Q: The target is a bacterial Post-SET domain-containing protein.

Target sequence: MLYPKEYGDDPWFPQAKDFKVVDKNGIEGKGIFCYKSFKKGELLAKIHGEVTQEITQHTLQIDETNHLLDLYFVGYLLHSCNPNVIVDMKNRTVRALRQIKANSFLYMDYASTEDVLYKQFQCSCGSANCRGWIHGKKEKPNNATKTGES

Starting minibinder: GFAHLSRSQKRGHLALAEFIYENTMRQLAEGEREGMEEEDRRFLEELAREQEAKMRELRRLLQ

Predicted complex (target, then binder):
């Protein structure tokens, strides 16, 4: 199990036989590698973490003030504008948004959960529908300032 | 292509391709021993070929 034993022994918690957090080429940081295939709509895992009011690189938003800090699994999900998983923060689940083939990385759309990102960034996902600059769903883009700084 | 990347970036891509290749070959070996759907085998074989091609190109560029 990827989670520490203090989180419990739920068989649906992410399992090391199914997933691994790996460094993805030194440019994009760490990501979640998936060893097995999943069908569209299939449950990948239930998730757990520490509740905090702080937004960090490894938190996912629960509600307007609370965030789930996950340093073992979903805190390392990479962004894609054409994701292959959806994270349901109400039910604390990760499901396949489309077929996921074995030996691929997992991607979510950060705007699907986050009102405000820890840090906005230039997307390199390469998808046809790529939005370019990534920000939370309730904040303005900050890549084009009056000074040209981003 | 990989030709425009820095040497550090090329090494990162090579390490990733090697990781995926090694894991894919392990799954193929397990499938040979325990049984595997033909579609899954074909997918893994294609994935292994793709990673092998990436490794060959990256190793050439890093000479």
């Amino acid at each position: 199990m990827l989670y520490p034993k203090e989180y419990g022994d739920d068989p649906w918690f992410p399992q090391a036989k199914d997933f691994k957090v790996v460094d993805k080429n030194g440019i994009e940081g760490k990501g979640i590698f998936c060893y097995k295939s999943f069908k569209k709509g299939e449950l990948l895992a239930k998730i757990h973490g520490e509740v905090t009011q702080e937004i960090t690189q490894h938190t996912l938003q629960i509600d307007e003030t609370n965030h789930l800090l996950d340093l073992y699994f979903v805190g390392y999900l990479l962004h894609s504008c054409n994701p292959n998983v959806i994270v349901d923060m109400k039910n604390r689940t990760v499901r396949a948004l489309r077929q996921i083939k074995a030996n691929s990385f997992l991607y979510m759309d950060y705007a699907s959960t986050e009102d405000v990102l820890y840090k906005q960034f230039q997307c390199s996902c390469g998808s046809a529908n790529c939005r370019g600059w990534i920000h939370g769903k309730k904040e303005k883009p900050n890549n084009a300032t009056k000074t040209g700084e981003s | 292509g990989f030709a425009h990347l820095s040497r550090s970036q090329k090494r990162g891509h090579l390490a990733l391709a090697e990781f995926i290749y090694e894991n894919t070959m392990r799954q193929l070996a397990e499938g040979e021993r325990e049984g595997m759907e033909e579609e899954d085998r074909r997918f893994l074989e294609e994935l292994a070929r793709e990673q092998e091609a990436k490794m060959r190109e990256l190793r050439r560029l890093l000479q």

All structures and outcomes here come from prediction rather than measurement, so real binding may differ.

What does N23S, in the binder's first helix, do?

A: The predicted effect is strongly positive. N23 rests against the target's Y35, whereas S23 forms a hydrogen bond with the target's N103. The shorter side chain probably places a polar group better for that partner. This design becomes the parent, the best so far, on which the next change is made.

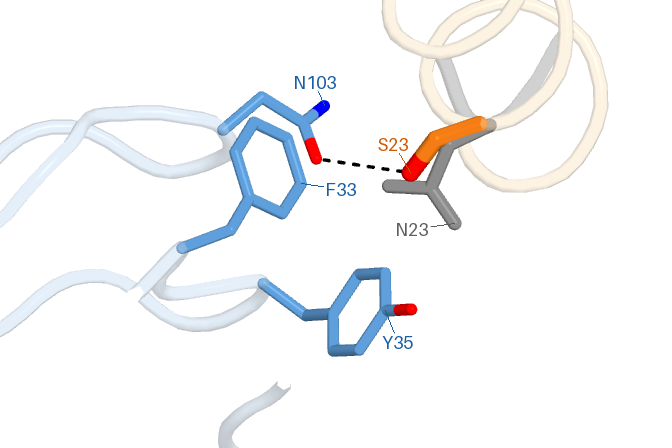
N23S beside the target's F33, Y35 and N103, with the old side chain in gray, the new one in orange and target residues in blue. These views use one predicted model apiece and draw its polar contacts as dashes; the discussion ignores those that don't recur across predictions.

Q: What about L16E, on the same helix?

A: It is predicted to be very harmful, and the parent stays. L16 lies against the target's K24 and F105, and with glutamate there is no reliable bound arrangement. A nearby lysine might seem to invite an acid, but leucine probably serves by covering the aromatic ring and the lysine's hydrocarbon stem, where a charge is costly to bury.

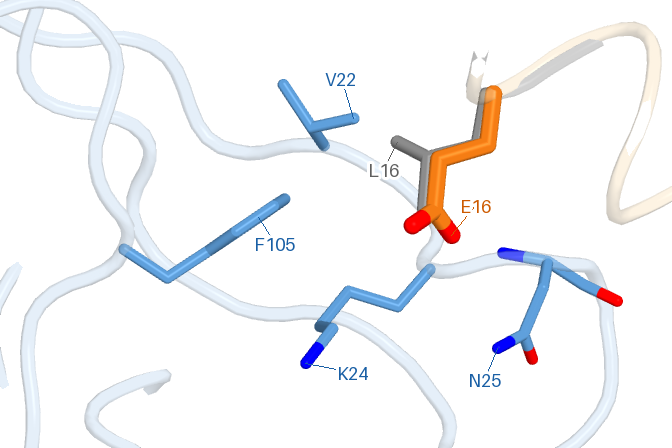
L16E overlaid on the parent's pose, near the target's V22, K24, N25 and F105.

Q: How does E39V, in the second helix, fare?

A: The predicted effect is strongly negative. E39 only grazes the target's K101, yet the valine variant cannot be placed on the target with confidence. Opposite charges attract without close packing, so the glutamate may matter more than its slight contact suggests. The change is dropped.

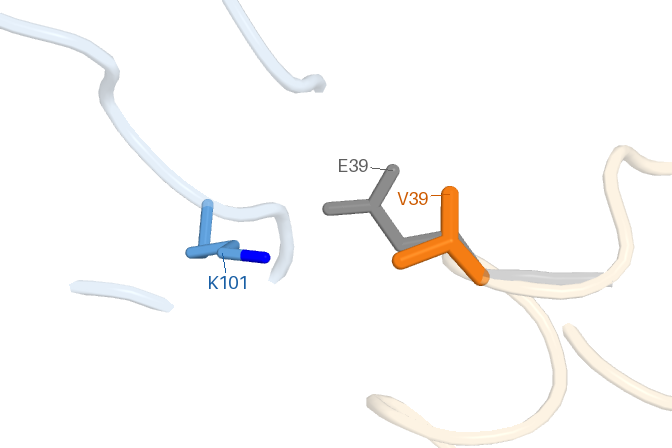
E39V superimposed on the parent's pose, with the target's K101.

Q: And F19L, back in the first helix?

A: This is predicted to do serious harm, so F19 stays. Its ring sits against the target's K20, V22, F33 and Y35, while leucine leaves the binding mode uncertain. Leucine is also hydrophobic, but it likely lacks the breadth to span this patch and the flat face that suits aromatic neighbours.

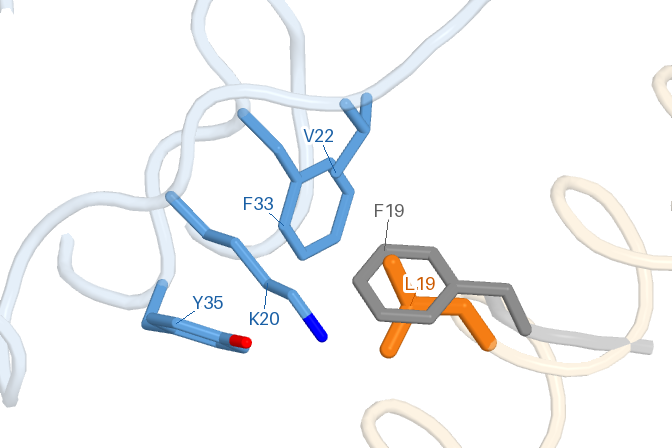
F19L among the target's K20, V22, F33 and Y35.

Q: What happens with I20L?

A: The predicted effect is sharply negative, and the change is discarded. I20 presses on the target's F33, and with leucine no dependable complex emerges. The two side chains are isomers, but isoleucine branches closer to the backbone, which suggests that the fit here depends on shape.

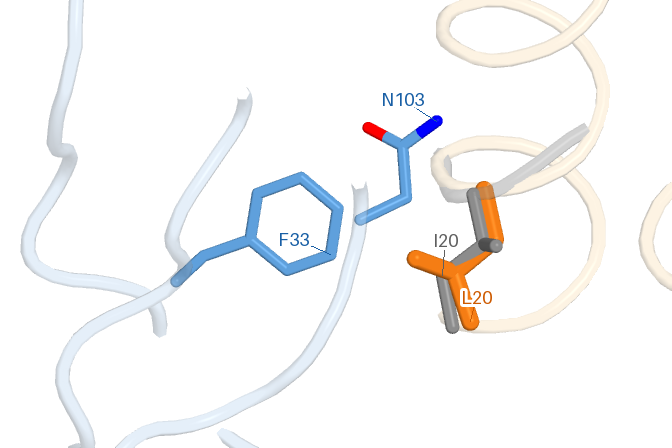
I20L laid over the parent's pose, near the target's F33 and N103.

Q: What does E39Q do?

A: It is predicted to be highly harmful. The light touch on the target's K101 gives way to an uncertain placement of the whole binder. Glutamine keeps roughly the size of glutamate and can still form hydrogen bonds, so the missing negative charge is the likeliest cause. E39 remains.

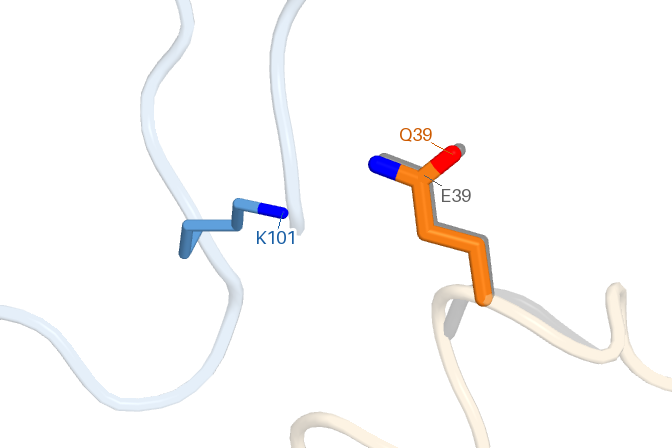
E39Q modelled on the parent's pose, beside the target's K101.

Q: And E39A?

A: Here the predicted effect is strongly negative too, again without a trustworthy pose. Alanine is small and favors helices, so crowding or a weakened helix is an unlikely explanation. Like valine and glutamine, it offers no charge to the target's K101, and it is not kept.

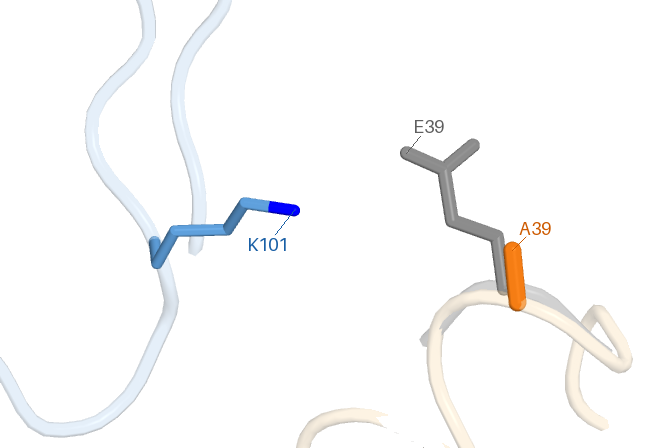
E39A overlaid on the parent's pose, with the target's K101.

Q: How about F19M?

A: Methionine is predicted to be very harmful, and the parent is unchanged. The ring's contacts with the target's K20, V22, F33 and Y35 are replaced by no well-defined interface. A flexible hydrophobic chain apparently substitutes for the broad, rigid ring no better than leucine does.

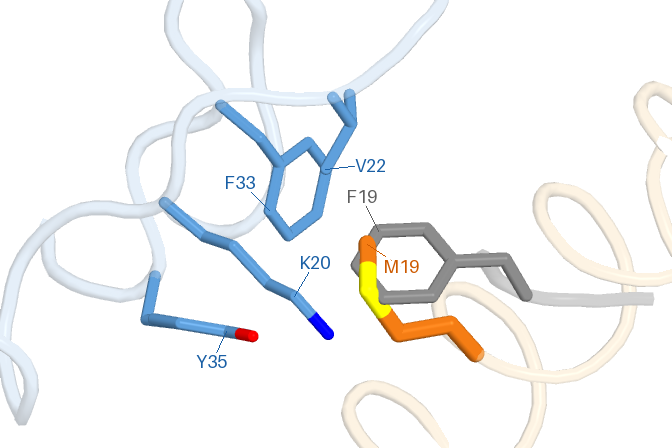
F19M with the target's K20, V22, F33 and Y35.

Q: What comes of T24K, in the first helix?

A: A large negative effect is predicted, so the binder keeps T24. The threonine just brushes the target's N103, and the lysine variant has no convincing position on the target. A long, charged side chain may be hard to accommodate there, or something particular to threonine may be lost.

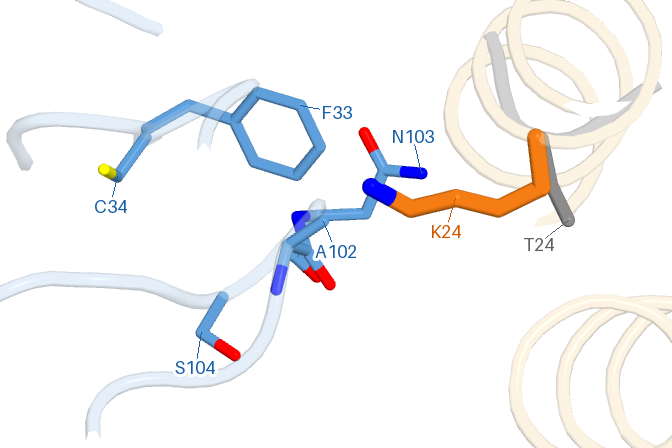
T24K superimposed on the parent's pose, near the target's F33, C34, A102, N103 and S104.

Q: And H13K, earlier in that helix?

A: It is predicted to be harmful, though less so than the other setbacks so far. H13 packs against the target's N25, which K13 scarcely reaches. The compact ring probably gives this loop a better surface to rest on than a mobile lysine does. H13 is retained.

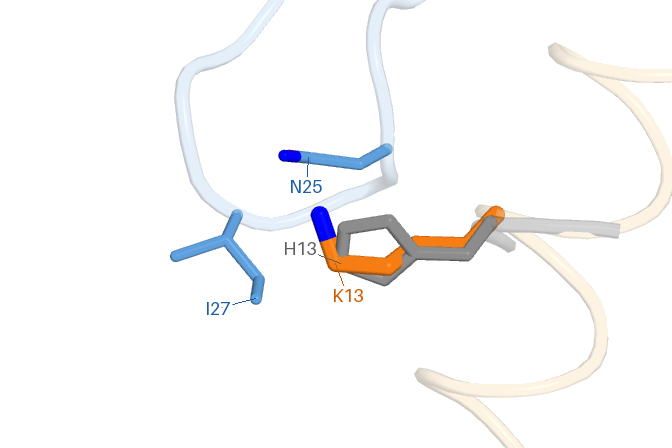
H13K near the target's N25 and I27.

Q: What does Q51L, in the second helix, do?

A: The predicted effect is positive, and this design becomes the parent, carrying N23S and Q51L. Neither glutamine nor leucine makes lasting contact with the target, although the binder's S23 now packs against the target's F33. Leucine may steady the binder's helices or shift them a little, but its own contacts do not explain the gain.

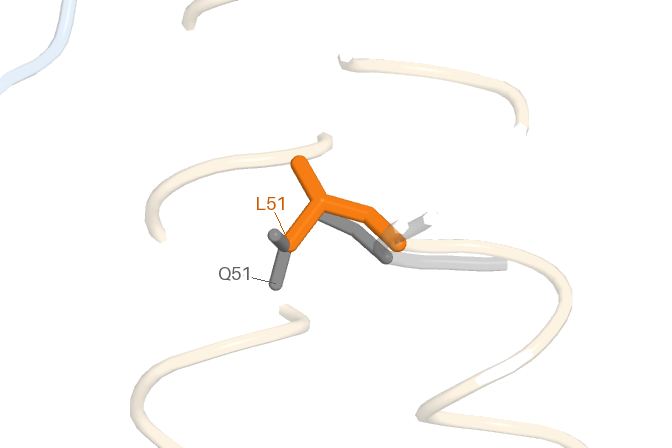
Q51L, with no target residue near enough to be shown.

Q: How does L47F fare on this parent?

A: It is predicted to be severely harmful and is set aside. L47, in the second helix, lightly touches the target's A102 and N103, and with phenylalanine the docking becomes unreliable. The larger ring may crowd that part of the target or disturb the packing between the binder's helices.

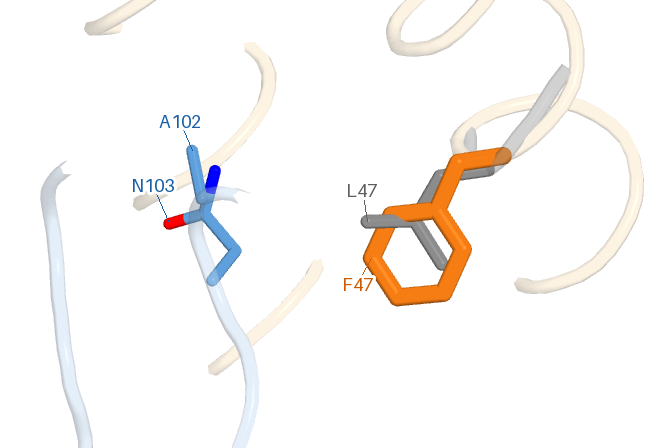
L47F laid over the parent's pose, beside the target's A102 and N103.

Q: What about T24A?

A: The predicted effect is strongly negative, so T24 stays. Alanine skims the target's N103 just as threonine does, and the contacts therefore do not account for the loss. Since both a longer and a shorter residue fare badly, threonine's particular combination of a hydroxyl and a compact branch may be what counts.

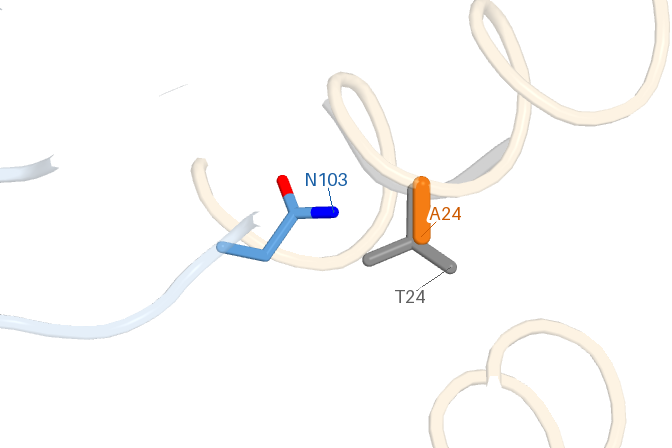
T24A next to the target's N103.

Q: And E39F?

A: That change is predicted to be very harmful and is not adopted. In place of glutamate's slight contact with the target's K101, there is no credible bound pose. An aromatic ring can pack along a lysine, but this outcome matches the other uncharged replacements and again points to the acid.

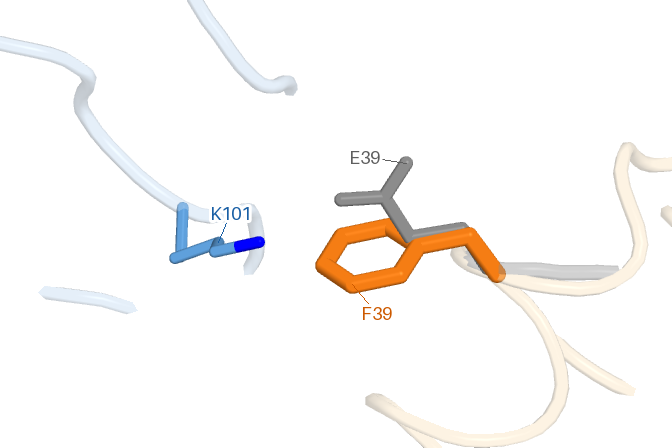
E39F modelled on the parent's pose, with the target's K101.

Q: What does I20Y do?

A: Its predicted effect is heavily negative, leaving I20 in place. Isoleucine packs on the target's F33, whereas the tyrosine variant finds no secure placement. An aromatic neighbour does not necessarily call for an aromatic partner: taken with the leucine result, this suggests a space closely matched to isoleucine.

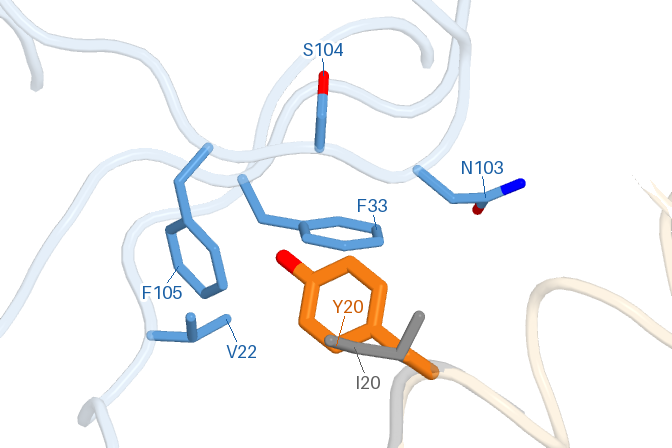
I20Y overlaid on the parent's pose, among the target's V22, F33, N103, S104 and F105.

Q: How does F19M fare now that the parent carries Q51L?

A: Once more it is predicted to be very harmful. In this parent F19 lies against the target's K20, V22 and F33, and methionine again leaves the complex poorly defined. The gain from Q51L does not appear to make the ring dispensable, so F19 is kept.

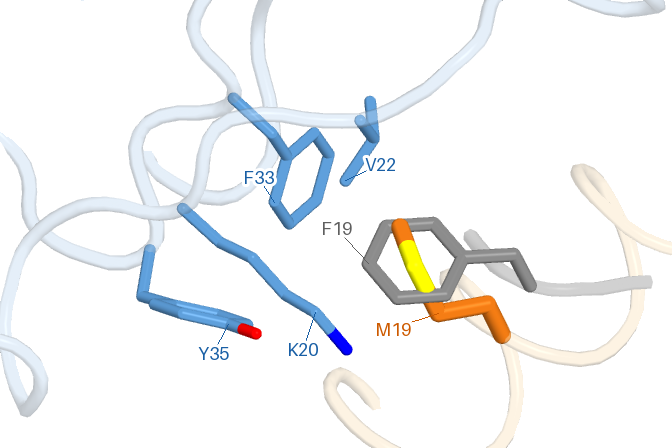
F19M in the design carrying Q51L, with the target's K20, V22, F33 and Y35.

Q: What happens with F43N, in the second helix?

A: It is predicted to be very helpful and joins N23S and Q51L in the parent. N43 packs against the target's K101, as F43 does. The new contacts arise elsewhere: the binder's T24 forms a hydrogen bond with the target's N103, and the binder's E39 forms one with the target's Q99. Replacing the bulky ring with a small polar group may let the helices settle against this polar loop.

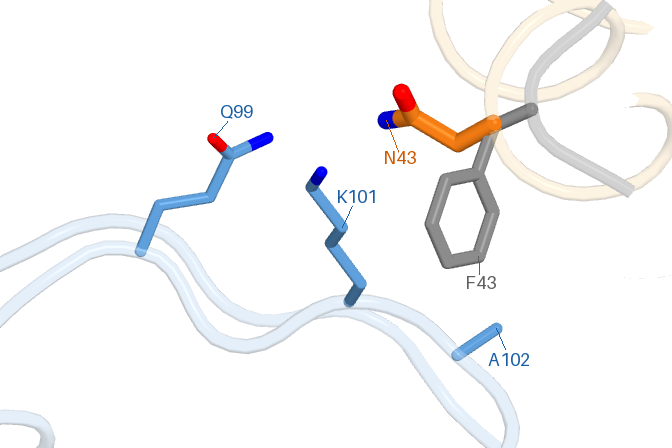
F43N near the target's Q99, K101 and A102.

Q: And G12S, in the first helix?

A: It is predicted to be harmless, with no clear benefit. G12 hardly meets the target's N25, while S12 packs against it and makes a hydrogen bond to its backbone. That bond may only replace one with water, which would explain why added contact brings no gain. The parent keeps G12.

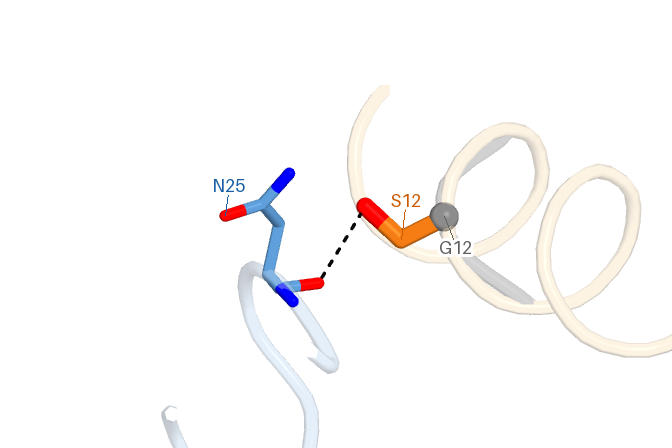
G12S beside the target's N25.

Q: Which design is best overall?

A: The one carrying N23S, Q51L and F43N. It is predicted to be much better than the starting design, and its interface is modelled with confidence.

Final sequence: GFAHLSRSQKRGHLALAEFIYESTMRQLAEGEREGMEEEDRRNLEELARELEAKMRELRRLLQ

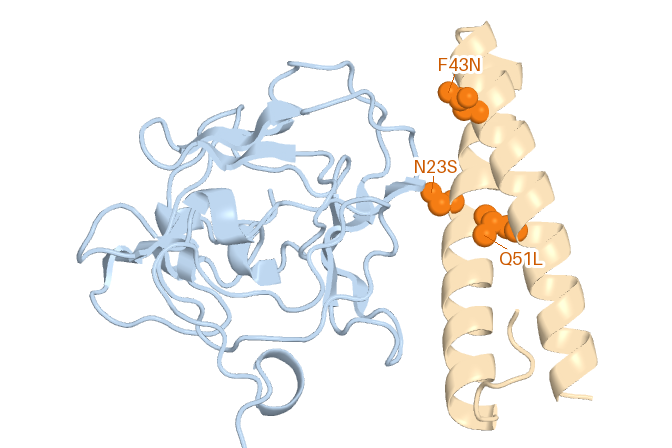
The whole final complex, with the target in pale blue, the binder in pale orange and the side chains that differ from the start as orange spheres.

Q: What does this target want from a binder?

A: The predictions favor a closely fitted hydrophobic face on the first helix, laid against the target's strands. It needs a nonpolar residue like L16 against the target's K24 and F105, an aromatic ring like F19 over K20, V22 and F33, and the shape of I20 against F33. Nearby, the binder's H13, which rests on the target's I27 in the final design, is preferred to lysine.

Beside that face, they favor polar side chains around the target's N103. The binder's S23, T24 and Q27 all form hydrogen bonds with it. S23 also packs on the target's F33 and Y35, and Q27 bonds to the backbone of Y35, though no trial changes Q27. On the second helix, the preference is for an acid at 39, near the target's Q99 and K101, a small polar residue such as asparagine at 43, and leucine at 51, which seems to act indirectly.

The predictions argue against a charge at binder position 16, losing the ring at 19, reshaping I20, replacing T24, neutralizing E39 and adding bulk at 47. Even residues that make only slight contact with the target can be costly to replace, while an extra hydrogen bond, as with S12, need not improve predicted binding.